User: What surface does this nanobody cover on its target, a MIP18 family-like domain-containing protein from Lactobacillaceae?

Target: MIGEKMSDKEKEIYNALKTVIDPELTVNLVDLGFIYDIQVEDRTAIIKMTLTIMGCPLTELLNKEITTAVTFVPQIEKCKINLVWYPQWTPDKMSRAARLILGIH

Starting nanobody: QVQLQESGGGLVQPGGSLRLSCAASGSISSFDIAGWYRQAPGKQRELVAAIRISGGTSYADSVKGRFTISRDNAKNTVYLQMNSLKPEDTAVYYCTARPYDEPDPYWGQGTQVTVSS

Folding the sequences together gives this model.
């Protein structure tokens, strides 16, 4: 579960991912609830995440943006993105702030 | 060749403010990502704040609401406005920035920030 049991390094990665903005929704990936899990193995961060639809054309751009953010964290040299479609993303996964920005109640 | 120079550190009382600057010089394009790390004695270096060329920002939980990162692209400079400073903010602050299309970031030499009464 993101937040409550993360190590200090995982928290740094989580916070760095807030720099990555979805260009269509104009909200960062963390607030959108796209980040399901963060693990660190050696100097590699493994990001389990989803998107709103399978085959999203922004996948390659987001991979680059995520990798830039994650490898900016000290002692993280590589980033692996594990894109998953279960559990299915729903608007309920967004933070309250993101729901207000996007007009979702 | 990129060189980063921090400035603006010093001694300040609790509750005070400081503004750190990080000026980039040399042959540099726009930063893809830039930020500030800090290291307190006996602690590991931590990422304090980061800013993307797109404007996206992030902050460590311990500084959110008190620190603001910003950038001035015309001057190739990144700023960290530090308000409501606490003794636990005492550390050496390092600027780091990665130009577009480069895999490794550049680092400054660090500037000391000391918060004590």
């Amino acid at each position: 579960m993101i937040g409550e049991k993360m190590s200090d390094k995982e928290k740094e990665i989580y916070n760095a991912l807030k720099t990555v903005i979805d260009p269509e929704l104009t909200v960062n990936l963390v607030d959108l609830g796209f980040i399901y899990d963060i693990q660190v193995e050696d100097r590699t961060a493994i990001i389990k995440m989803t998107l709103t639809i399978m085959g999203c054309p922004l996948t390659e751009l987001l991979n680059k943006e995520i990798t830039t953010a994650v490898t900016f964290v000290p002692q993280i040299e590589k980033c692996k993105i594990n894109l998953v479609w279960y559990p299915q993303w729903t608007p309920d996964k967004m933070s309250r702030a993101a729901r207000l920005i996007l007009g979702i109640h | 060749q990129v060189q980063l120079q921090e400035s603006g550190g010093g001694l300040v009382q609790p509750g005070g403010s400081l503004r750190l600057s990080c000026a980039a010089s040399g042959s540099i394009s726009s930063f893809d990502i830039a930020g500030w790390y800090r290291q307190a004695p006996g602690k590991q270096r931590e990422l304090v704040a980061a800013i993307r060329i797109s404007g996206g920002t992030s902050y460590a939980d311990s500084v959110k609401g008190r620190f603001t990162i910003s950038r001035d692209n015309a001057k190739n400079t990144v700023y960290l406005q530090m308000n409501s400073l606490k003794p636990e903010d005492t550390a050496v602050y390092y600027c780091t920035a990665r130009p577009y299309d480069e895999p490794d970031p550049y680092w400054g030499q660090g500037t000391q920030v000391t918060v004590s009464s």

Advisor: It covers a mostly helical patch including the target's Thr19, Glu65, Thr68, Thr71 and Phe72, with Pro74 in an adjoining loop. Numbering is sequential along each chain, without an antibody scheme. Structures and binding changes alike come from a model's assessment of each predicted interface, not from measurement.

User: What does A34M+A50H do in the first round?

Advisor: Computed binding goes down sharply. The binder's Ala34 in CDR1 grazes the target's Phe72, and Ala50 in CDR2 packs against it. Larger side chains may crowd that ring, but the variant has no reliable pose.

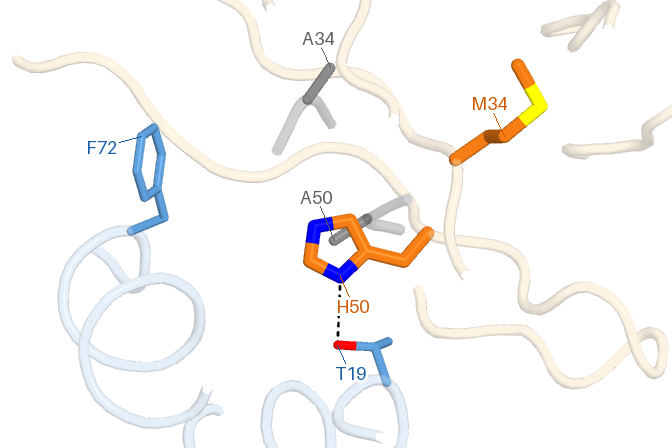
A34M+A50H near the target's Thr19 and Phe72, with old side chains gray, new ones orange and target residues blue. Throughout, dashed lines are the polar contacts of just the one model drawn; a bond that most other predictions lack is treated as absent in the text.

User: And T96D+R98I+Y100E, in CDR3?

Advisor: It ranks far lower, with no dependable pose. The substitutions put a charge where Thr96 meets the target's Phe72 and remove the side chain that hydrogen-bonds to the target's Thr71. Either could be costly.

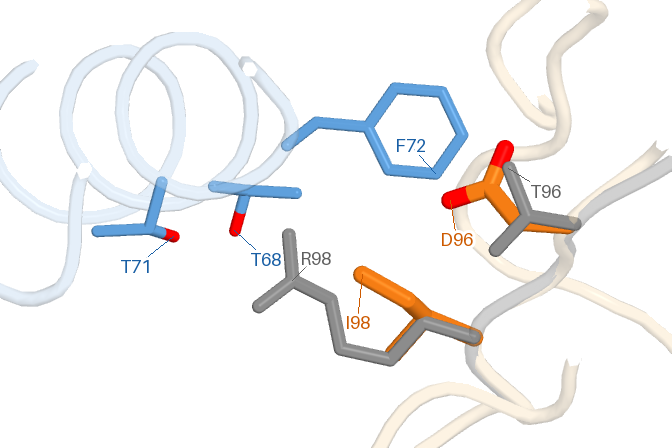
T96D and R98I overlaid on the earlier pose, by the target's Thr68, Thr71 and Phe72.

User: What about D32S+S58L?

Advisor: The predicted effect is strongly negative. The binder's Asp32 hydrogen-bonds to the target's Thr68, while Ser58 skims the helix around the target's Asn15. The variant's placement is too uncertain to reveal a cause.

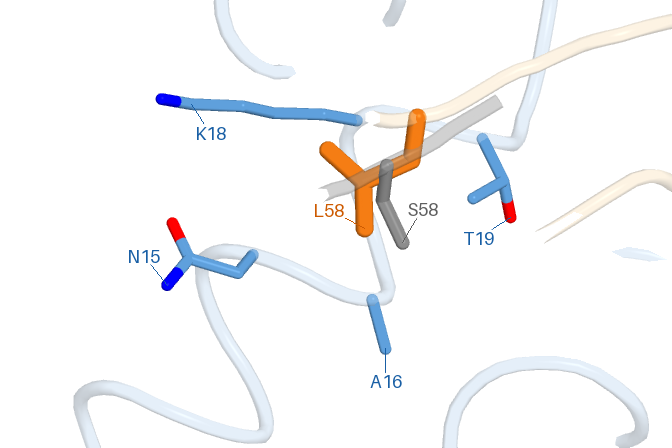
S58L beside the target's Asn15, Ala16, Lys18 and Thr19.

User: How does I33L+R52S fare?

Advisor: It ranks lower. Leu33 adds packing with the target's Thr19 and Ala69. Ser52 hydrogen-bonds to the backbone of that Thr19 but gives up Arg52's salt bridge to the target's Glu65, a trade that may not pay here.

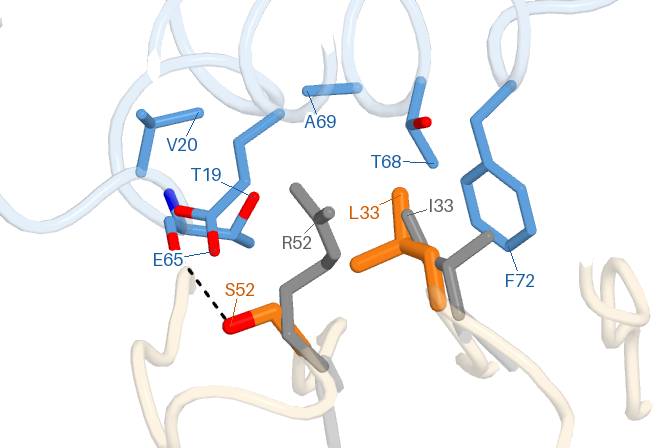
I33L+R52S among the target's Thr19, Glu65, Thr68, Ala69 and Phe72.

User: G35E+R52H?

Advisor: Computed binding drops steeply, and no trustworthy pose emerges. Glutamate brings bulk and charge to a glycine beside the target's Phe72, and histidine is a poor stand-in for arginine's salt bridge. Both are plausible causes.

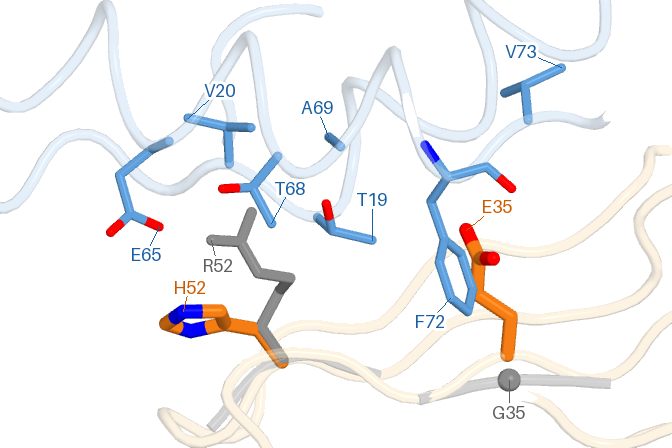
G35E+R52H overlaid on the earlier pose, near the target's Thr19, Glu65 and Phe72.

User: G56D+R98F?

Advisor: This also ranks much lower, without a credible pose. Phenylalanine cannot make Arg98's side-chain hydrogen bonds, and Asp56 would put a charge near the target's hydrophobic Ile21.

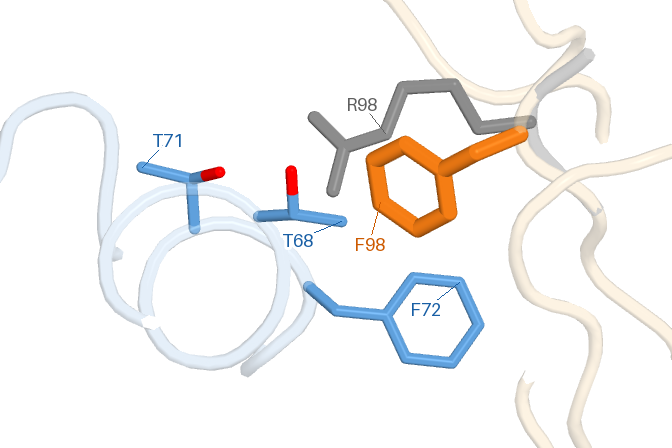
R98F overlaid on the earlier pose, by the target's Thr68, Thr71 and Phe72.

User: What happens with R52S+R98K?

Advisor: Computed binding goes up greatly, making this the best design so far. Ser52 again bonds to the backbone of the target's Thr19. Lys98 keeps the hydrogen bond to the target's Thr71 and lies against Thr71 and Phe72, which its flexible hydrocarbon stem may suit. Since R52S ranks lower when paired with I33L, its partner substitution seems to matter.

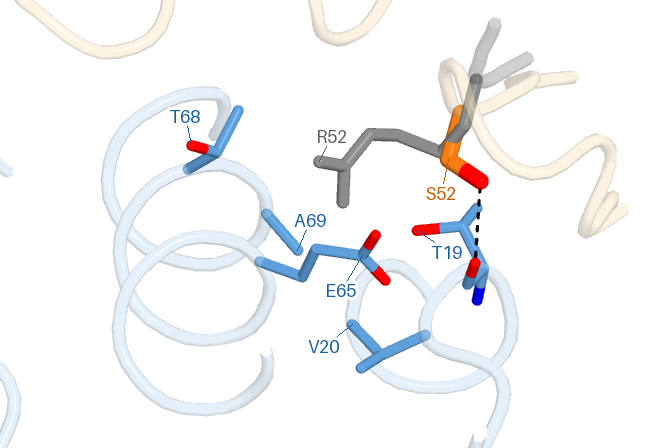
R52S near the target's Thr19, Glu65 and Thr68.

User: Building on that, D32Y+P99R?

Advisor: The predicted effect is positive, and both carry forward. Asp32, by now salt-bridged to the target's Lys64, becomes a tyrosine resting on Lys64, Glu65 and Thr68. A broad ring may fit this stretch of mixed charges better than an acid. Arg99 only brushes the target's Thr68, though replacing proline could relax CDR3.

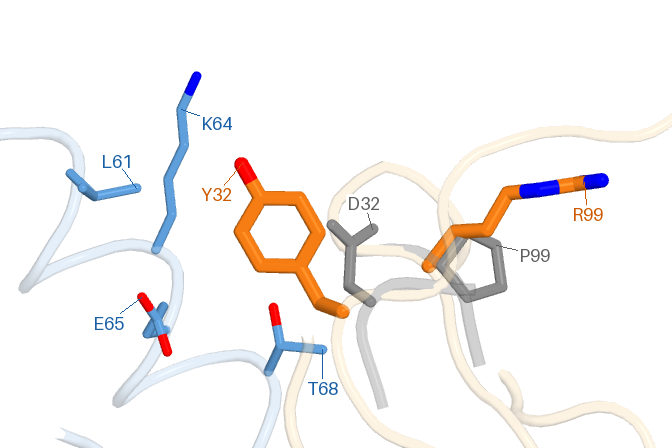
D32Y+P99R by the target's Leu61, Lys64, Glu65 and Thr68.

User: S58R+Y100E?

Advisor: It ranks far below the best design so far. Arg58 adds packing on the target's Asn15, and Glu100 forms a salt bridge with the target's Lys64. However, the binder's Lys98 loses its hydrogen bond and Ile33 leaves the target's Thr68, so gains at the edge may disturb the centre.

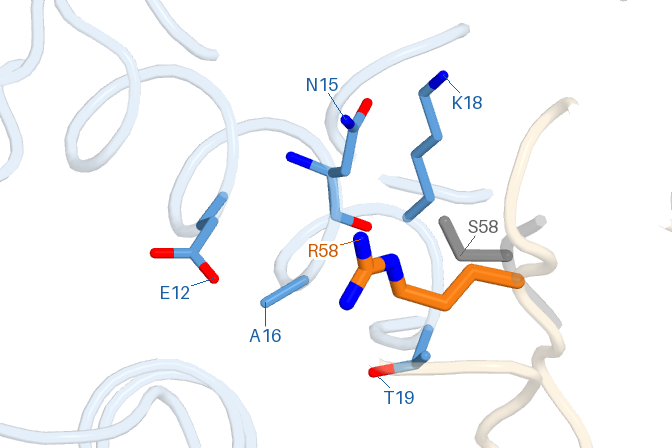
S58R beside the target's Glu12, Asn15 and Lys18.

User: Y32F+G56Y?

Advisor: Computed binding falls a long way. Phe32 trades the target's Lys64 for Ala69, and Tyr56 presses on the target's Thr19 and Ile21. Hydrogen bonds from the binder's Ser52, Ser54 and Lys98 vanish, perhaps because the new bulk displaces CDR2.

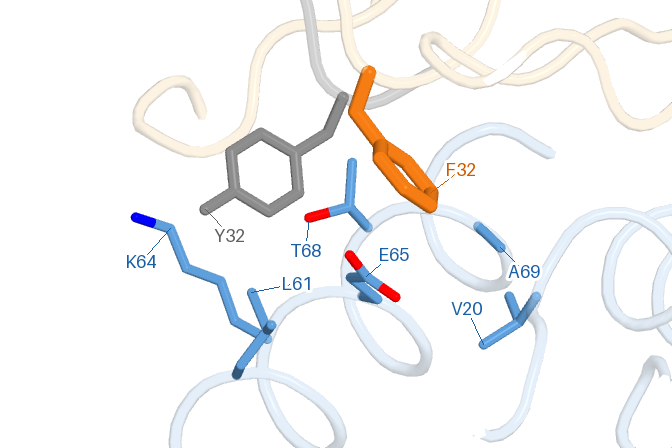
Y32F near the target's Lys64, Glu65, Thr68 and Ala69.

User: A34V+Y100L?

Advisor: The ranking is essentially unchanged, so neither is kept. Val34, like alanine, hardly reaches the target's Phe72. Leu100 stays on the target's Lys64 and exchanges Thr67 for Glu65, apparently an even trade.

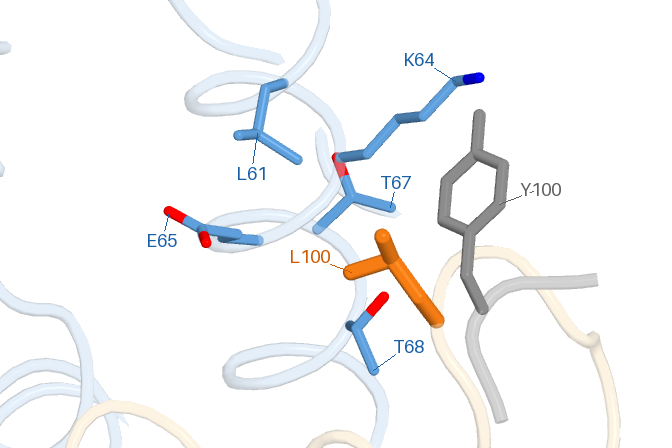
Y100L beside the target's Lys64, Glu65 and Thr67.

User: And A34Y+Y100L+P105Q?

Advisor: This ranks higher and becomes the best design so far. Pro105 only skims the target's Phe72, whereas Gln105 packs on it and hydrogen-bonds to its backbone. The binder's Asp101 gains a salt bridge to the target's Lys64 and a backbone hydrogen bond to Thr68. Leu100 sits as in the previous round, which points to Gln105 or Tyr34, though Tyr34 makes little contact.

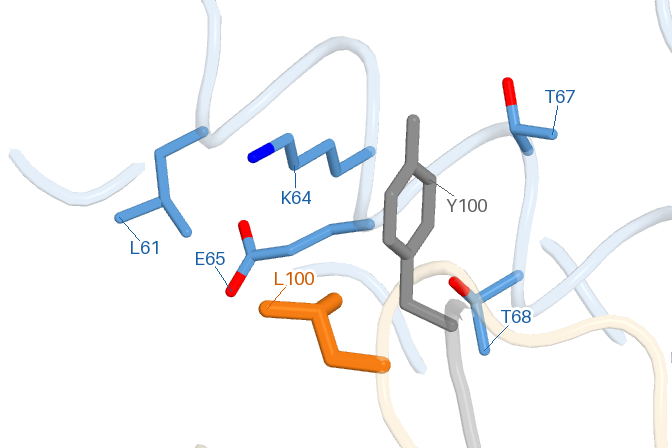
Y100L with the target's Leu61, Lys64, Glu65 and Thr68.

User: Y34F+G35L?

Advisor: The predicted effect is large and negative, with no settled pose. Both positions lie at the fringe of the target's Phe72. As with G35E, there may be no room for a side chain at 35, but neither round isolates it.

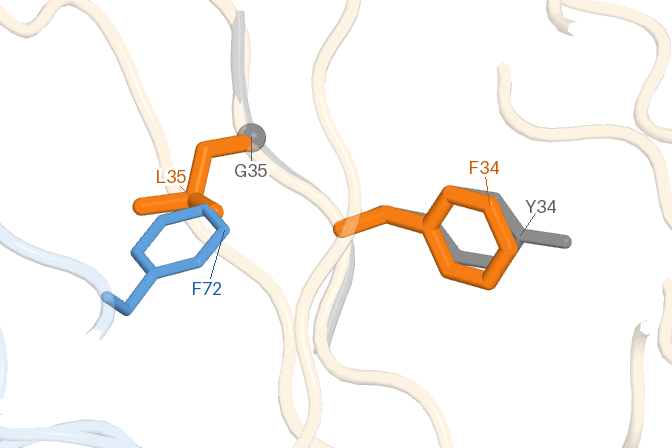
Y34F+G35L overlaid on the earlier pose, by the target's Phe72.

User: Y32F+D101G?

Advisor: Computed binding holds about level, and the design stays as it is. Phe32 covers the target's Glu65 and Thr68 as tyrosine does. Gly101 loses the salt bridge but keeps the backbone bond to Thr68. The hydroxyl and charge look dispensable here, casting suspicion on G56Y in the earlier Y32F pairing.

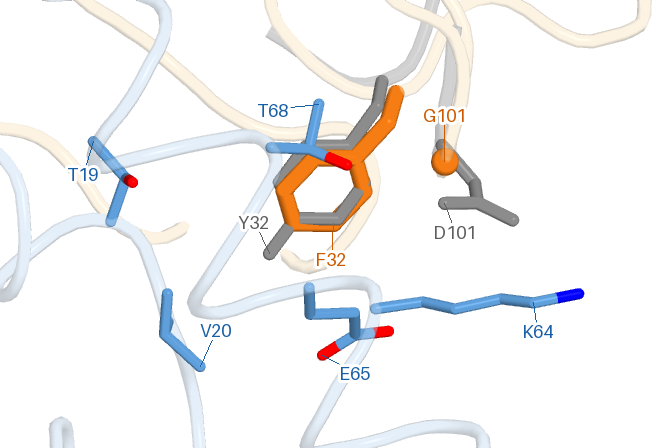
Y32F+D101G near the target's Lys64, Glu65 and Thr68.

User: Y32N+K98S+Q105T?

Advisor: It ranks much lower. Asn32 loses the target's Glu65, Ser98 loses the target's Thr68 and Thr71, and Thr105 loses the bond to Phe72's backbone. These shorter side chains probably cover too little of the helix.

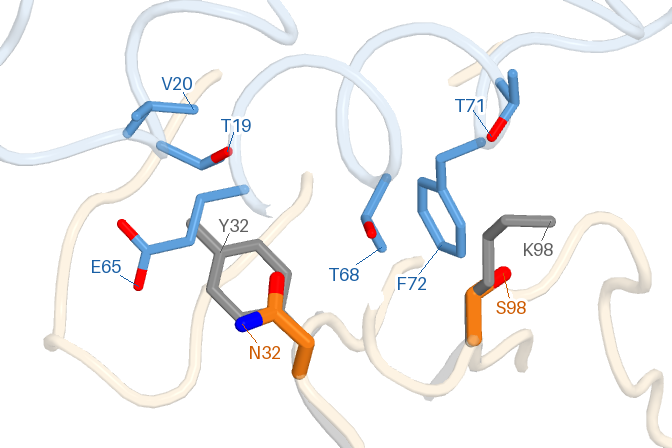
Y32N and K98S by the target's Glu65, Thr68, Thr71 and Phe72.

User: Y32R+Y34F+S58N?

Advisor: Computed binding goes down. Arg32 swaps ring packing for a salt bridge with the target's Glu65, Phe34 remains peripheral, and Asn58 adds packing on the target's Asn15. The binder's Asp101 loses its salt bridge and Gln105 its hydrogen bond, which together may outweigh the gains.

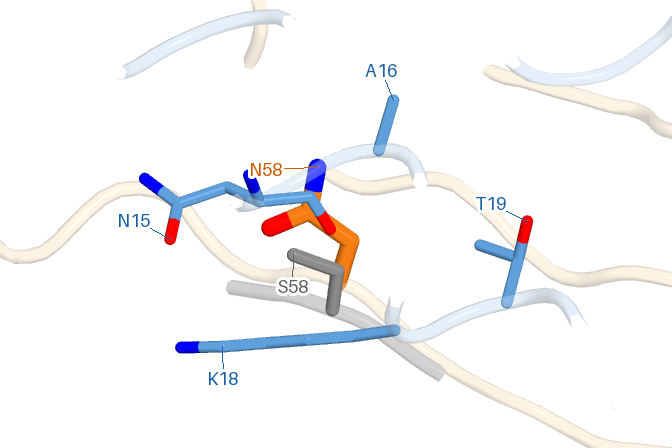
S58N beside the target's Asn15, Lys18 and Thr19.

User: G56V+T96I+D101T?

Advisor: The predicted effect is heavily negative. Ile96 still meets the target's Phe72, while Thr101 touches the target's Lys64 but drops both polar links. Val56 settles on the target's Thr19 and Ile21 as the binder's Ser52 and Ser54 lose them, again suggesting crowding.

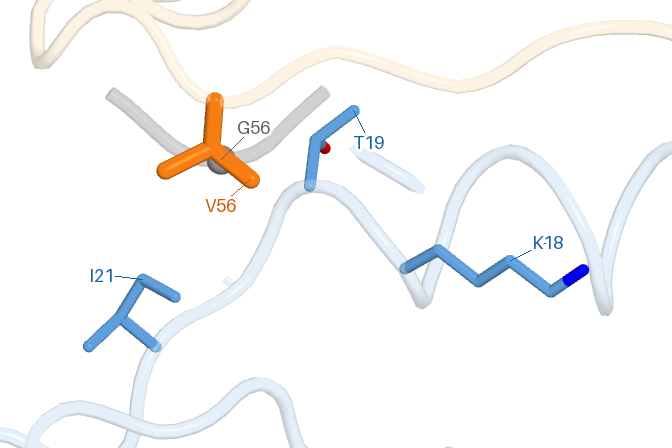
G56V near the target's Lys18, Thr19 and Ile21.

User: I51Y+S52Q+G56Q?

Advisor: It ranks far lower. Tyr51 has no lasting contact, and Gln52 preserves serine's bond to the target's Thr19. Gln56 packs on the target's Thr19 and Ile21, while the binder's Ser54 leaves Ile21. Crowding is possible, but these modest shifts do not explain so large a fall.

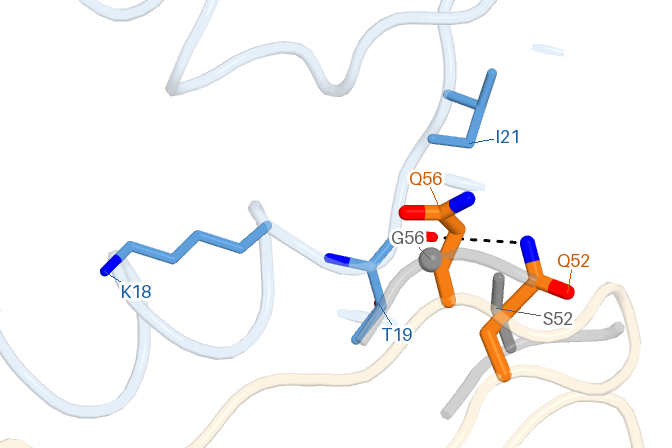
S52Q and G56Q by the target's Lys18, Thr19 and Ile21.

User: Which design is best overall?

Advisor: The one carrying D32Y+A34Y+R52S+R98K+P99R+Y100L+P105Q ranks far above the start, with a confidently predicted interface.

Final nanobody: QVQLQESGGGLVQPGGSLRLSCAASGSISSFYIYGWYRQAPGKQRELVAAISISGGTSYADSVKGRFTISRDNAKNTVYLQMNSLKPEDTAVYYCTAKRLDEPDQYWGQGTQVTVSS

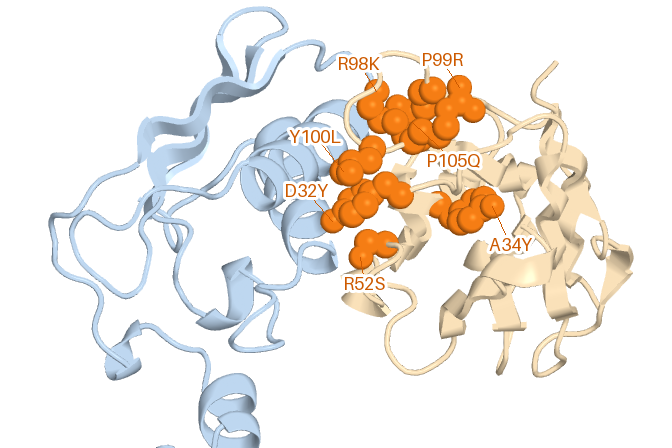
The final complex, with the target pale blue, the binder pale orange and changed side chains as orange spheres.

User: So what does this target want from a binder?

Advisor: The predictions favor surrounding the target's Phe72 with the binder's Ile33, Thr96, a long Lys98 and a hydrogen-bonding Gln105. They favor an aromatic ring at binder position 32 over the target's Glu65 and Thr68, leucine or tyrosine at 100 against the target's Lys64, and a backbone bond from 101 to Thr68. In CDR2, small serines at 52, 54 and 58 meet the target's Thr19, Ile21 and Asn15, while the framework's Tyr37 and Trp107 cover the target's Pro74.

They disfavor replacing the binder's Gly35 or Gly56, putting short or wholly nonpolar side chains at 98, and trading packing for salt bridges. All these substitutions come in combinations, so each preference is an inference.